Reading the interface between an antibody and a bacterial sorting domain

How can an antibody grip a sheet of strands on which charged side chains lie among greasy ones? Covering the greasy parts releases water, but a charge that is covered along with them needs a partner. The target here is the secretion system C-terminal sorting domain-containing protein of Brumimicrobium salinarum, and the binder is an antibody Fv.

Target sequence: MYPNPTNGNVAVNISLNEEVNGQLYITDMNGRVLKTAFDNQILRAGDSRHQLATESLSKGIYLVHLIVGGERHVKRLVKQ

Starting design: VH: QVQLQQSGPELVRPGASVKMSCKASGYTFTSYLMHWVKQRPGQALEWIGMIIPDEIEATLNQKFRGKATLNVDKSSNTAYMQLSSLTSEDSAVYYCARESYGLDYWGQGTTLTVSS VL: DIQMTQSPASLSASVGETVTITCRASENILELLTWYQQKQGKSPQLLVYNANKLREGVPSRFSGSGSGTQFSLKINSLQPEDFGGYFCQHSRYFPFTFGGGTKLEVK

Co-folded model of the target and the binder:
Amino acid sequence: MYPNPTNGNVAVNISLNEEVNGQLYITDMNGRVLKTAFDNQILRAGDSRHQLATESLSKGIYLVHLIVGGERHVKRLVKQ
Amino acid sequence: QVQLQQSGPELVRPGASVKMSCKASGYTFTSYLMHWVKQRPGQALEWIGMIIPDEIEATLNQKFRGKATLNVDKSSNTAYMQLSSLTSEDSAVYYCARESYGLDYWGQGTTLTVSS
Amino acid sequence: DIQMTQSPASLSASVGETVTITCRASENILELLTWYQQKQGKSPQLLVYNANKLREGVPSRFSGSGSGTQFSLKINSLQPEDFGGYFCQHSRYFPFTFGGGTKLEVK
């Protein structure tokens, strides 16, 4: 996930061995969903890059959730 | 082989605090989320929260805010949970569990008894 | 919070029977539902993830189905080792709540 900290768009790089269903969204630290990049979307095998627009987010700390094939990956995102 | 070894049983007085541990082995500790779960007899399991070990960032179920505090020590591959202001309602078995595809590995549980 | 309603709360069955346990979510959780087994005095063990994917090593007599808000765990041809507790958990949005559990007892 790059850049982090960010003041704008964030790129999420995904590498997959097989086609899977995926979700990508941003929450606050309490779990409130603030942005959804995609929800229940089929992601192809191979490498892909996905943009998250963060311009509308207040300065602070957020969580980026990526779920691929039922596997959850969570990273801290710092908005400046 | 993946193992989560939890600290031993605790018997404490109401109003006290307790800190329990969960030592991970057999996998890269910082690559997976760590969750904590409360189990009381005759009741549904309760999700306490999770921590991102690599970033030491925790998210708690609102029910446990002010009650539970989650932390990790990356150098020892150990997750910690502290419970404060204990009451009899806190008597339970507490599990740590790793998330990959769901909670795929669980510790053996730590039994907490808060005696009146 | 997303509530998980699990039924039945208890179930008696004989070896060789087929049983079905259900979970209903109060809102759409896609396929983000996991089934666990917990035998008395033991830690839970994951059986099925992502609604219908068997964990490696879980016998094929277990199967999960459903999406959205309605989910089922089916156990074909019960074996003696299958008696114990079962519960579901969703993982869509915090908090990741559990179903109330099902106690599967030998008749």
């Amino acid at each position: 996930m790059y850049p982090n900290p960010t003041n704008g768009n964030v790129a999420v790089n995904i590498s997959l061995n097989e086609e899977v269903n995926g979700q990508l969204y941003i929450t606050d630290m309490n779990g409130r969903v603030l942005k959804t990049a995609f929800d229940n979307q089929i992601l192809r095998a191979g490498d892909s890059r996905h943009q998250l627009a963060t311009e509308s987010l207040s300065k602070g700390i957020y969580l980026v959730h990526l779920i691929v094939g039922g596997e959850r990956h969570v990273k801290r995102l710092v908005k400046q | 082989q993946v193992q989560l070894q939890q600290s031993g049983p605790e018997l404490v007085r109401p109003g006290a605090s307790v800190k329990m541990s969960c030592k991970a082995s057999g996998y890269t500790f910082t690559s997976y989320l760590m969750h904590w779960v409360k189990q009381r007899p005759g009741q549904a399991l309760e999700w306490i929260g999770m921590i991102i070990p690599d970033e030491i960032e925790a998210t708690l179920n609102q029910k446990f805010r002010g009650k539970a505090t989650l932390n990790v020590d990356k150098s020892s591959n150990t997750a910690y949970m502290q419970l404060s202001s204990l009451t009899s309602e806190d008597s339970a078995v507490y599990y740590c569990a790793r998330e990959s595809y769901g909670l795929d590995y669980w510790g053996q549980g730590t039994t907490l008894t808060v005696s009146s | 919070d997303i509530q998980m309603t699990q039924s039945p709360a208890s179930l008696s069955a004989s070896v060789g029977e087929t049983v079905t346990i259900t979970c209903r979510a109060s809102e759409n959780i896609l396929e983000l539902l996991t089934w666990y087994q917990q035998k008395q005095g033991k830690s839970p063990q994951l059986l099925v993830y992502n609604a219908n994917k068997l964990r490696e090593g879980v016998p094929s007599r277990f199967s999960g189905s459903g999406s959205g808000t309605q989910f089922s765990l089916k156990i074909n041809s019960l074996q003696p080792e299958d008696f114990g507790g079962y519960f579901c958990q969703h993982s869509r949005y915090f908090p990741f709540t559990f179903g109330g559990g099902t106690k599967l007892e030998v008749k």

All structures and all gains or losses in binding come from computation, and no experiment has checked them. Residues are numbered sequentially along each chain, and binder residues are marked VH or VL.

At the start, acidic residues in the second VH loop meet target K75 and R76, while VH E99 pairs with target R72 and VH L33 lies against target R72 and V74. VL covers the neighbouring surface around target Q23, Y25, N40 and I67. Each round alters the best design so far.

Round 1. Problem: What does VH E55D do in the second VH loop? Solution: It is expected to help, and it is kept. The glutamate rests against target K75 and R76 and hydrogen-bonds to the R76 backbone. Aspartate holds on to R76, adds a bond from its own backbone and forms a salt bridge with K75, probably because the shorter arm places the charge better. Elsewhere, VH T59 gains contact with target L63, and VH S100 loses its hydrogen bond to target E71.

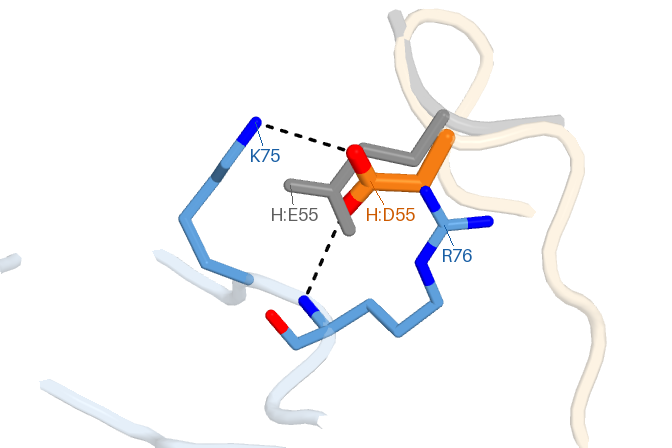
VH E55D beside target K75 and R76, with the old side chain gray, the new one orange and target residues blue. Each close-up shows one of several predicted models, with close polar atoms joined by dashes; the description keeps to bonds found in a majority of the models.

Round 2. Problem: How does VH D55W fare? Solution: It scores far below the best design so far and is dropped. The model cannot place the variant reliably. Tryptophan cannot replace the salt bridge to target K75, and its bulk may disturb the bonds to R76.

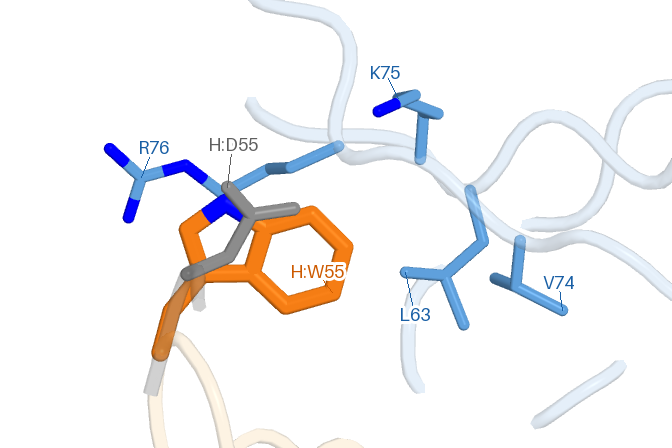
VH D55W with target L63, V74, K75 and R76.

Round 3. Problem: What follows from VH A58Q in the same loop? Solution: Binding becomes much less likely, by the model, so alanine stays. It only grazes target M29, and the variant's position is uncertain. So faint a contact does not explain the loss.

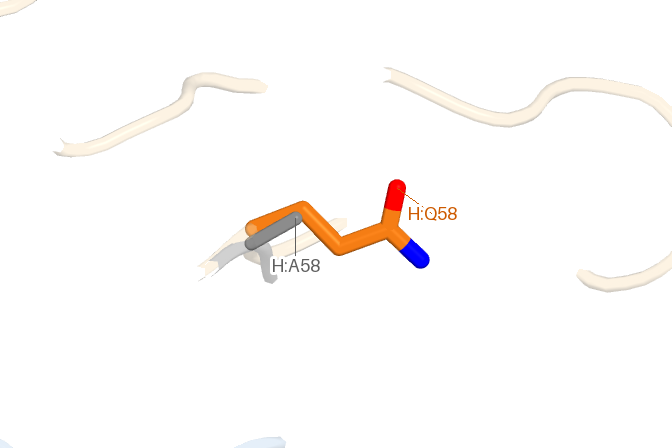
VH A58Q, with no target residue near enough to draw.

Round 4. Problem: What about VL S91K in the third VL loop? Solution: It is expected to hurt badly and is set aside. The serine's backbone hydrogen-bonds to target R72, and no dependable complex emerges with lysine. A long, positive side chain may crowd and repel that arginine.

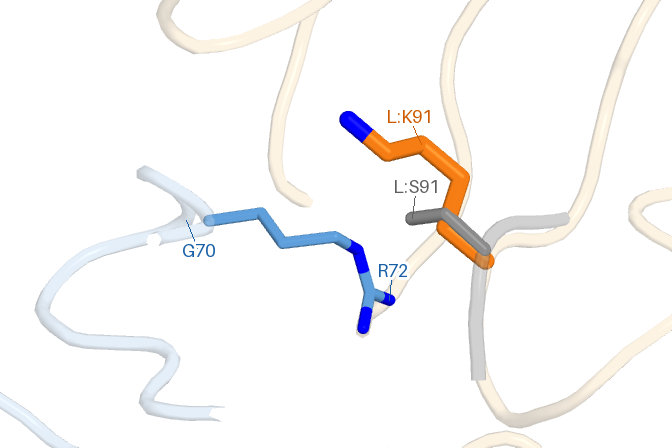
VL S91K, laid onto the earlier design's pose, with target G70 and R72.

Round 5. Problem: Does VL L32M, in the first VL loop, change the prediction? Solution: It scores far lower, and leucine remains. Leucine brushes target Q23 and I67, while the methionine variant has no trustworthy placement. These light contacts leave the size of the drop unexplained.

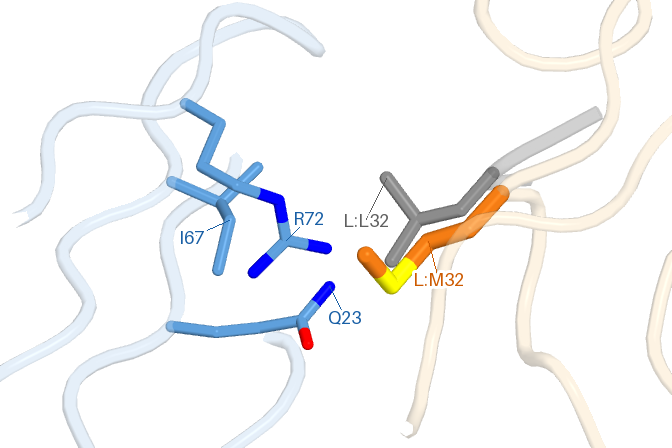
VL L32M with target Q23, I67 and R72.

Round 6. Problem: What happens with VH D55R and VH S100G together? Solution: The pair is much less likely to bind, by the model, and is discarded. Its docking is unresolved. Arginine replaces the acid that pairs with target K75, while glycine may loosen the third VH loop where it bonds backbone to backbone with target R72. Either could be responsible.

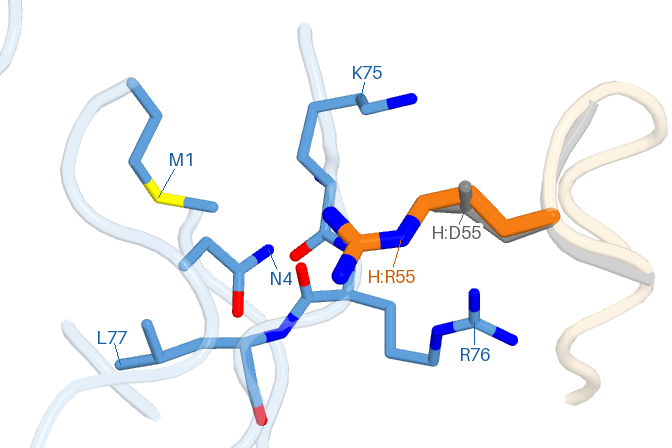
VH D55R, laid onto the earlier design's pose, near target K75, R76 and L77.

Round 7. Problem: How do VH L33I and VL L32Q perform as a pair? Solution: They fall far below the best design so far, so both leucines stay. The model finds no convincing arrangement. Isoleucine changes the shape offered to target R72 and V74, and glutamine brings a polar group toward target I67, but their effects cannot be separated.

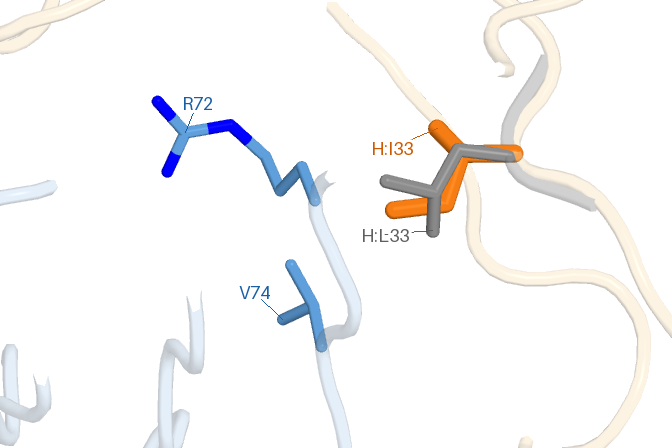
VH L33I, laid onto the earlier design's pose, with target R72 and V74.

Round 8. Problem: What comes of VL L30F with the framework mutation VL Y49L? Solution: A large loss is predicted, and neither is kept. VL L30 leans on target Q23 and N40, and VL Y49 skims target G69. The variant cannot be positioned with confidence. The larger ring at 30 may fit poorly, though the framework change could matter as much.

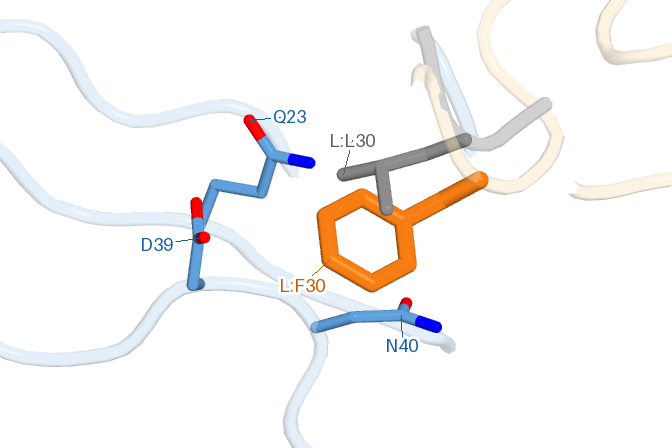
VL L30F with target Q23, D39 and N40.

Round 9. Problem: What does VL E31P do to the design? Solution: It makes binding more likely, by the model, and is carried forward. Glutamate's hydrogen bond to target N21 gives way to light contact with N21 and N40, and VH S100 regains its bond to target E71. Proline may steady the loop, or shedding the charge may be what helps.

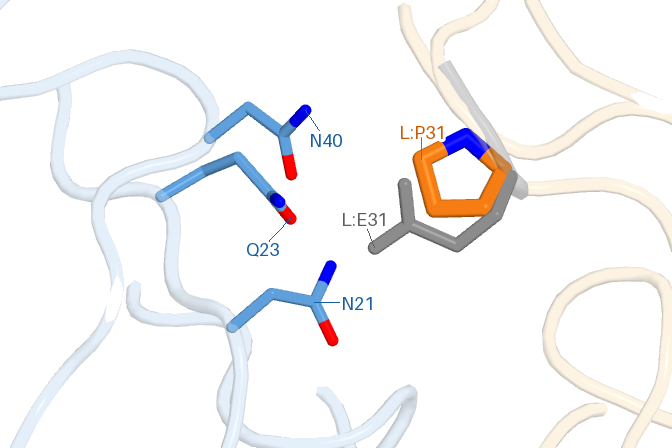
VL E31P with target N21, Q23 and N40.

Round 10. Problem: And VL P31D at the same position? Solution: It scores far below proline, which stays. Aspartate only just reaches target N21. VH S100 loses its backbone bond to target R72, and VL N50 leaves target G70. With both acids behind proline, this spot appears to prefer a rigid or uncharged residue.

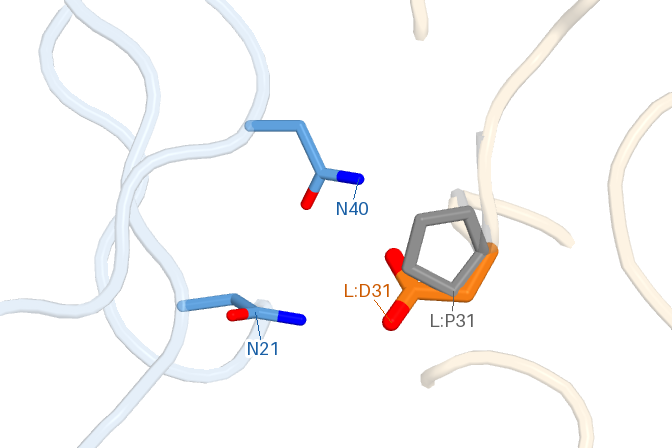
VL P31D with target N21 and N40.

Round 11. Problem: What is the effect of VL L30A next door? Solution: It is expected to help and joins the design. Leucine presses against target Q23 and N40, whereas alanine scarcely meets them. A greasy side chain may gain little against these polar amides, and trimming it may relieve crowding.

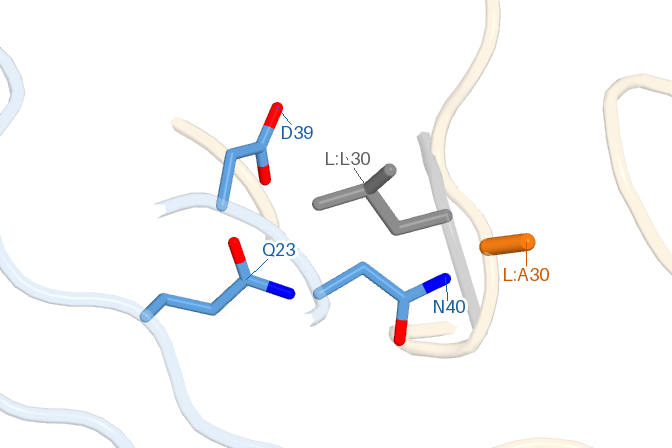
VL L30A with target Q23, D39 and N40.

Round 12. Problem: What do VH L33E and VL S91N do together? Solution: They are expected to hurt severely and are dropped. Both sites contact target R72, and the variant's pose is unreliable. Glutamate might attract the arginine, but it takes a greasy partner from target V74, while asparagine may crowd the backbone bond at VL 91. Neither can be blamed alone.

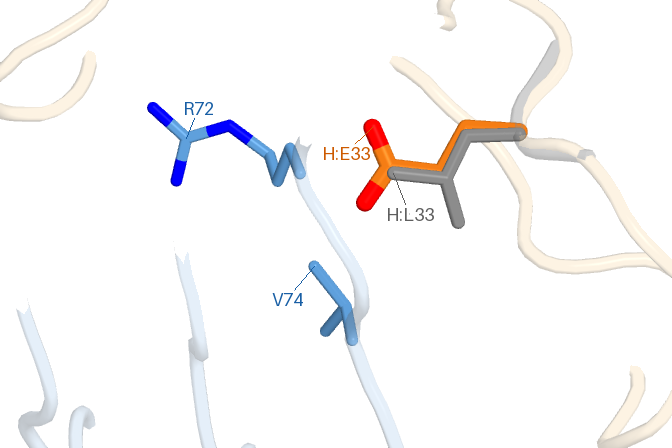
VH L33E, laid onto the earlier design's pose, with target R72 and V74.

Round 13. Problem: How does VH T59S with VH S100R compare? Solution: The pair scores above the best design so far and replaces it. Serine 59 keeps the hydrogen bond to the target M29 backbone but loses contact with target L63. Arginine 100 lies along target E71, turns a hydrogen bond into a salt bridge and retains the backbone bond to target R72. The charge pair is a plausible cause, although neither mutation is tested alone.

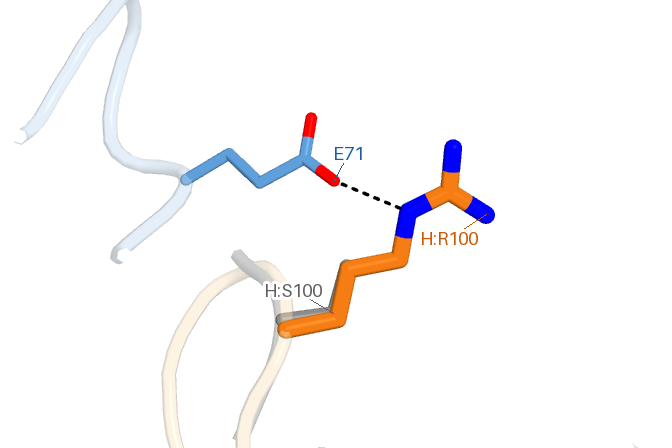
VH S100R with target E71.

Round 14. Problem: What does VH I52P do in the second VH loop? Solution: Binding is less likely, by the model, so isoleucine stays. It lies against target V74 and K75, where proline makes no lasting contact. VH D55 also loses its salt bridge to K75 and its bonds to R76, suggesting that isoleucine helps position the loop.

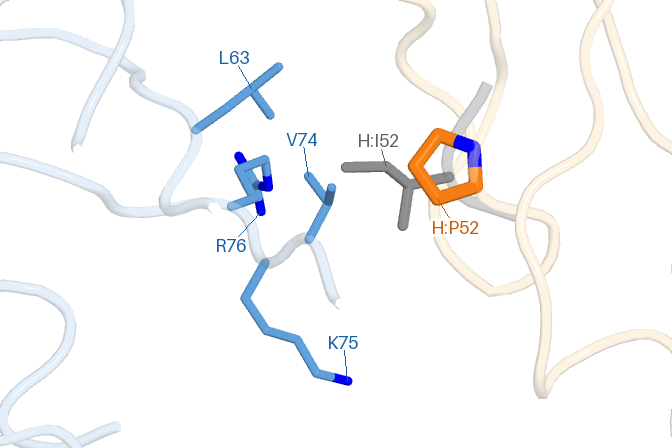
VH I52P with target L63, V74, K75 and R76.

Round 15. Problem: Where does VH Y101L leave the third VH loop? Solution: It scores about level, and tyrosine is retained. Leucine gives up the hydrogen bond to target E71 but rests against G70 and E71, while VH R100 loses its backbone bond to target R72. The nonpolar contact may compensate.

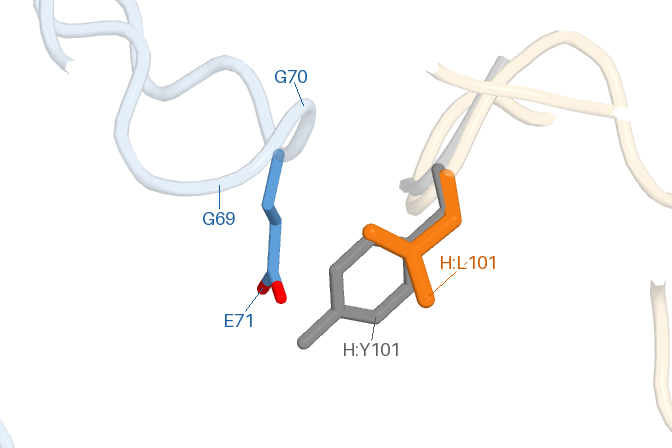
VH Y101L with target G69, G70 and E71.

Round 16. Problem: What about VH Y101K? Solution: It is expected neither to help nor to hurt, so tyrosine again remains. Lysine touches target E71 without tyrosine's hydrogen bond, and VH R100 loses its salt bridge there. The added charge seems to bring no net benefit.

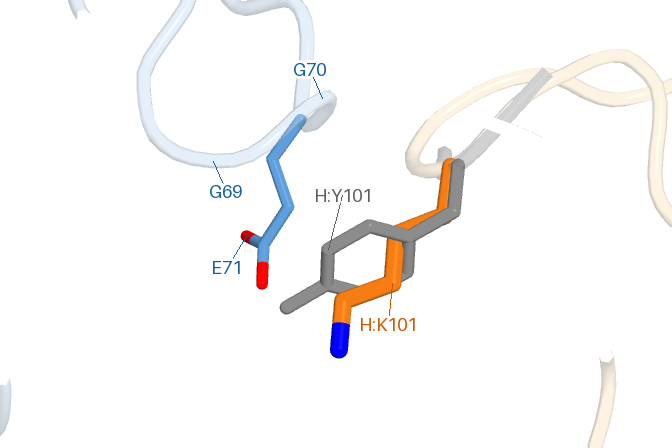
VH Y101K with target G69, G70 and E71.

Round 17. Problem: How does VL A30S fare? Solution: Predicted binding is essentially unchanged, and alanine stays. Its faint contact with target N40 becomes a hydrogen bond from the serine's backbone. Small size appears to matter more here than that bond.

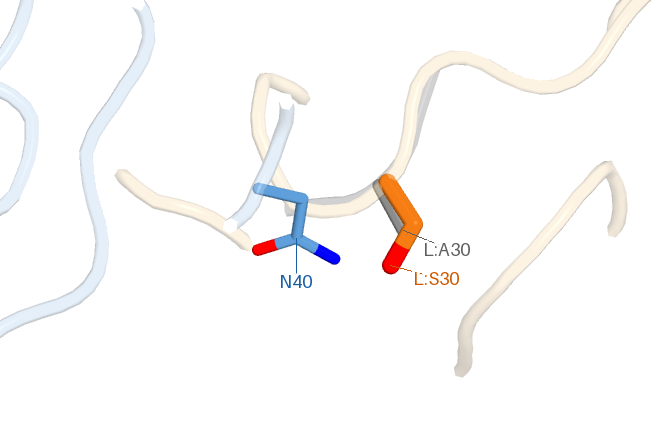
VL A30S with target N40.

The best design overall comes from round 13 and carries VH E55D, T59S and S100R with VL L30A and E31P. It scores far above the start, and its interface is modelled with confidence.

Final design: VH: QVQLQQSGPELVRPGASVKMSCKASGYTFTSYLMHWVKQRPGQALEWIGMIIPDDIEASLNQKFRGKATLNVDKSSNTAYMQLSSLTSEDSAVYYCARERYGLDYWGQGTTLTVSS VL: DIQMTQSPASLSASVGETVTITCRASENIAPLLTWYQQKQGKSPQLLVYNANKLREGVPSRFSGSGSGTQFSLKINSLQPEDFGGYFCQHSRYFPFTFGGGTKLEVK

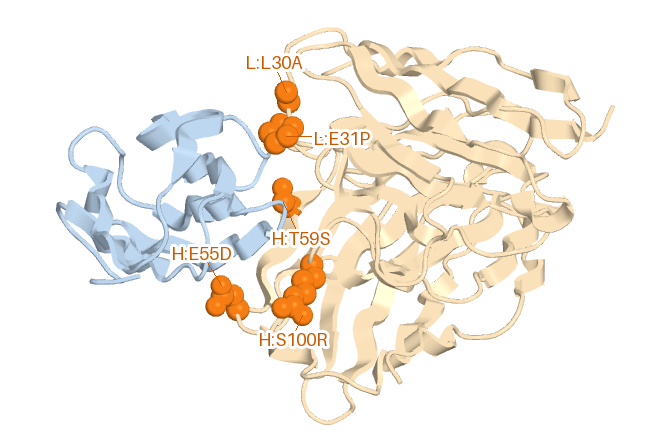
The final complex, with the target pale blue, the binder pale orange and side chains that differ from the start as orange spheres.

What does this target want from a binder? The predictions favor acids facing target K75 and R76, at VH 54, 57 and especially 55, where aspartate does best. Target V74 suits the greasy VH L33 and I52. Target R72 is held by the acid at VH 99, backbone bonds from VH 100 and VL 91, and the rings of VL F94 and F96. VL R92 pairs with target D39, and VL Y93 covers target Y25 and V33.

Beside target E71, arginine at VH 100 is favored in combination with serine at VH 59, while VH 101 accepts tyrosine, leucine or lysine. Near target N21, Q23 and N40, the model prefers a small residue at VL 30, proline at VL 31 and leucine at VL 32.

The predictions argue against tryptophan at VH 55, proline at VH 52, glutamine at VH 58, an acid at VL 31, methionine at VL 32 and lysine at VL 91. Even lightly contacting positions deserve care, since changing them can cost a great deal of predicted binding.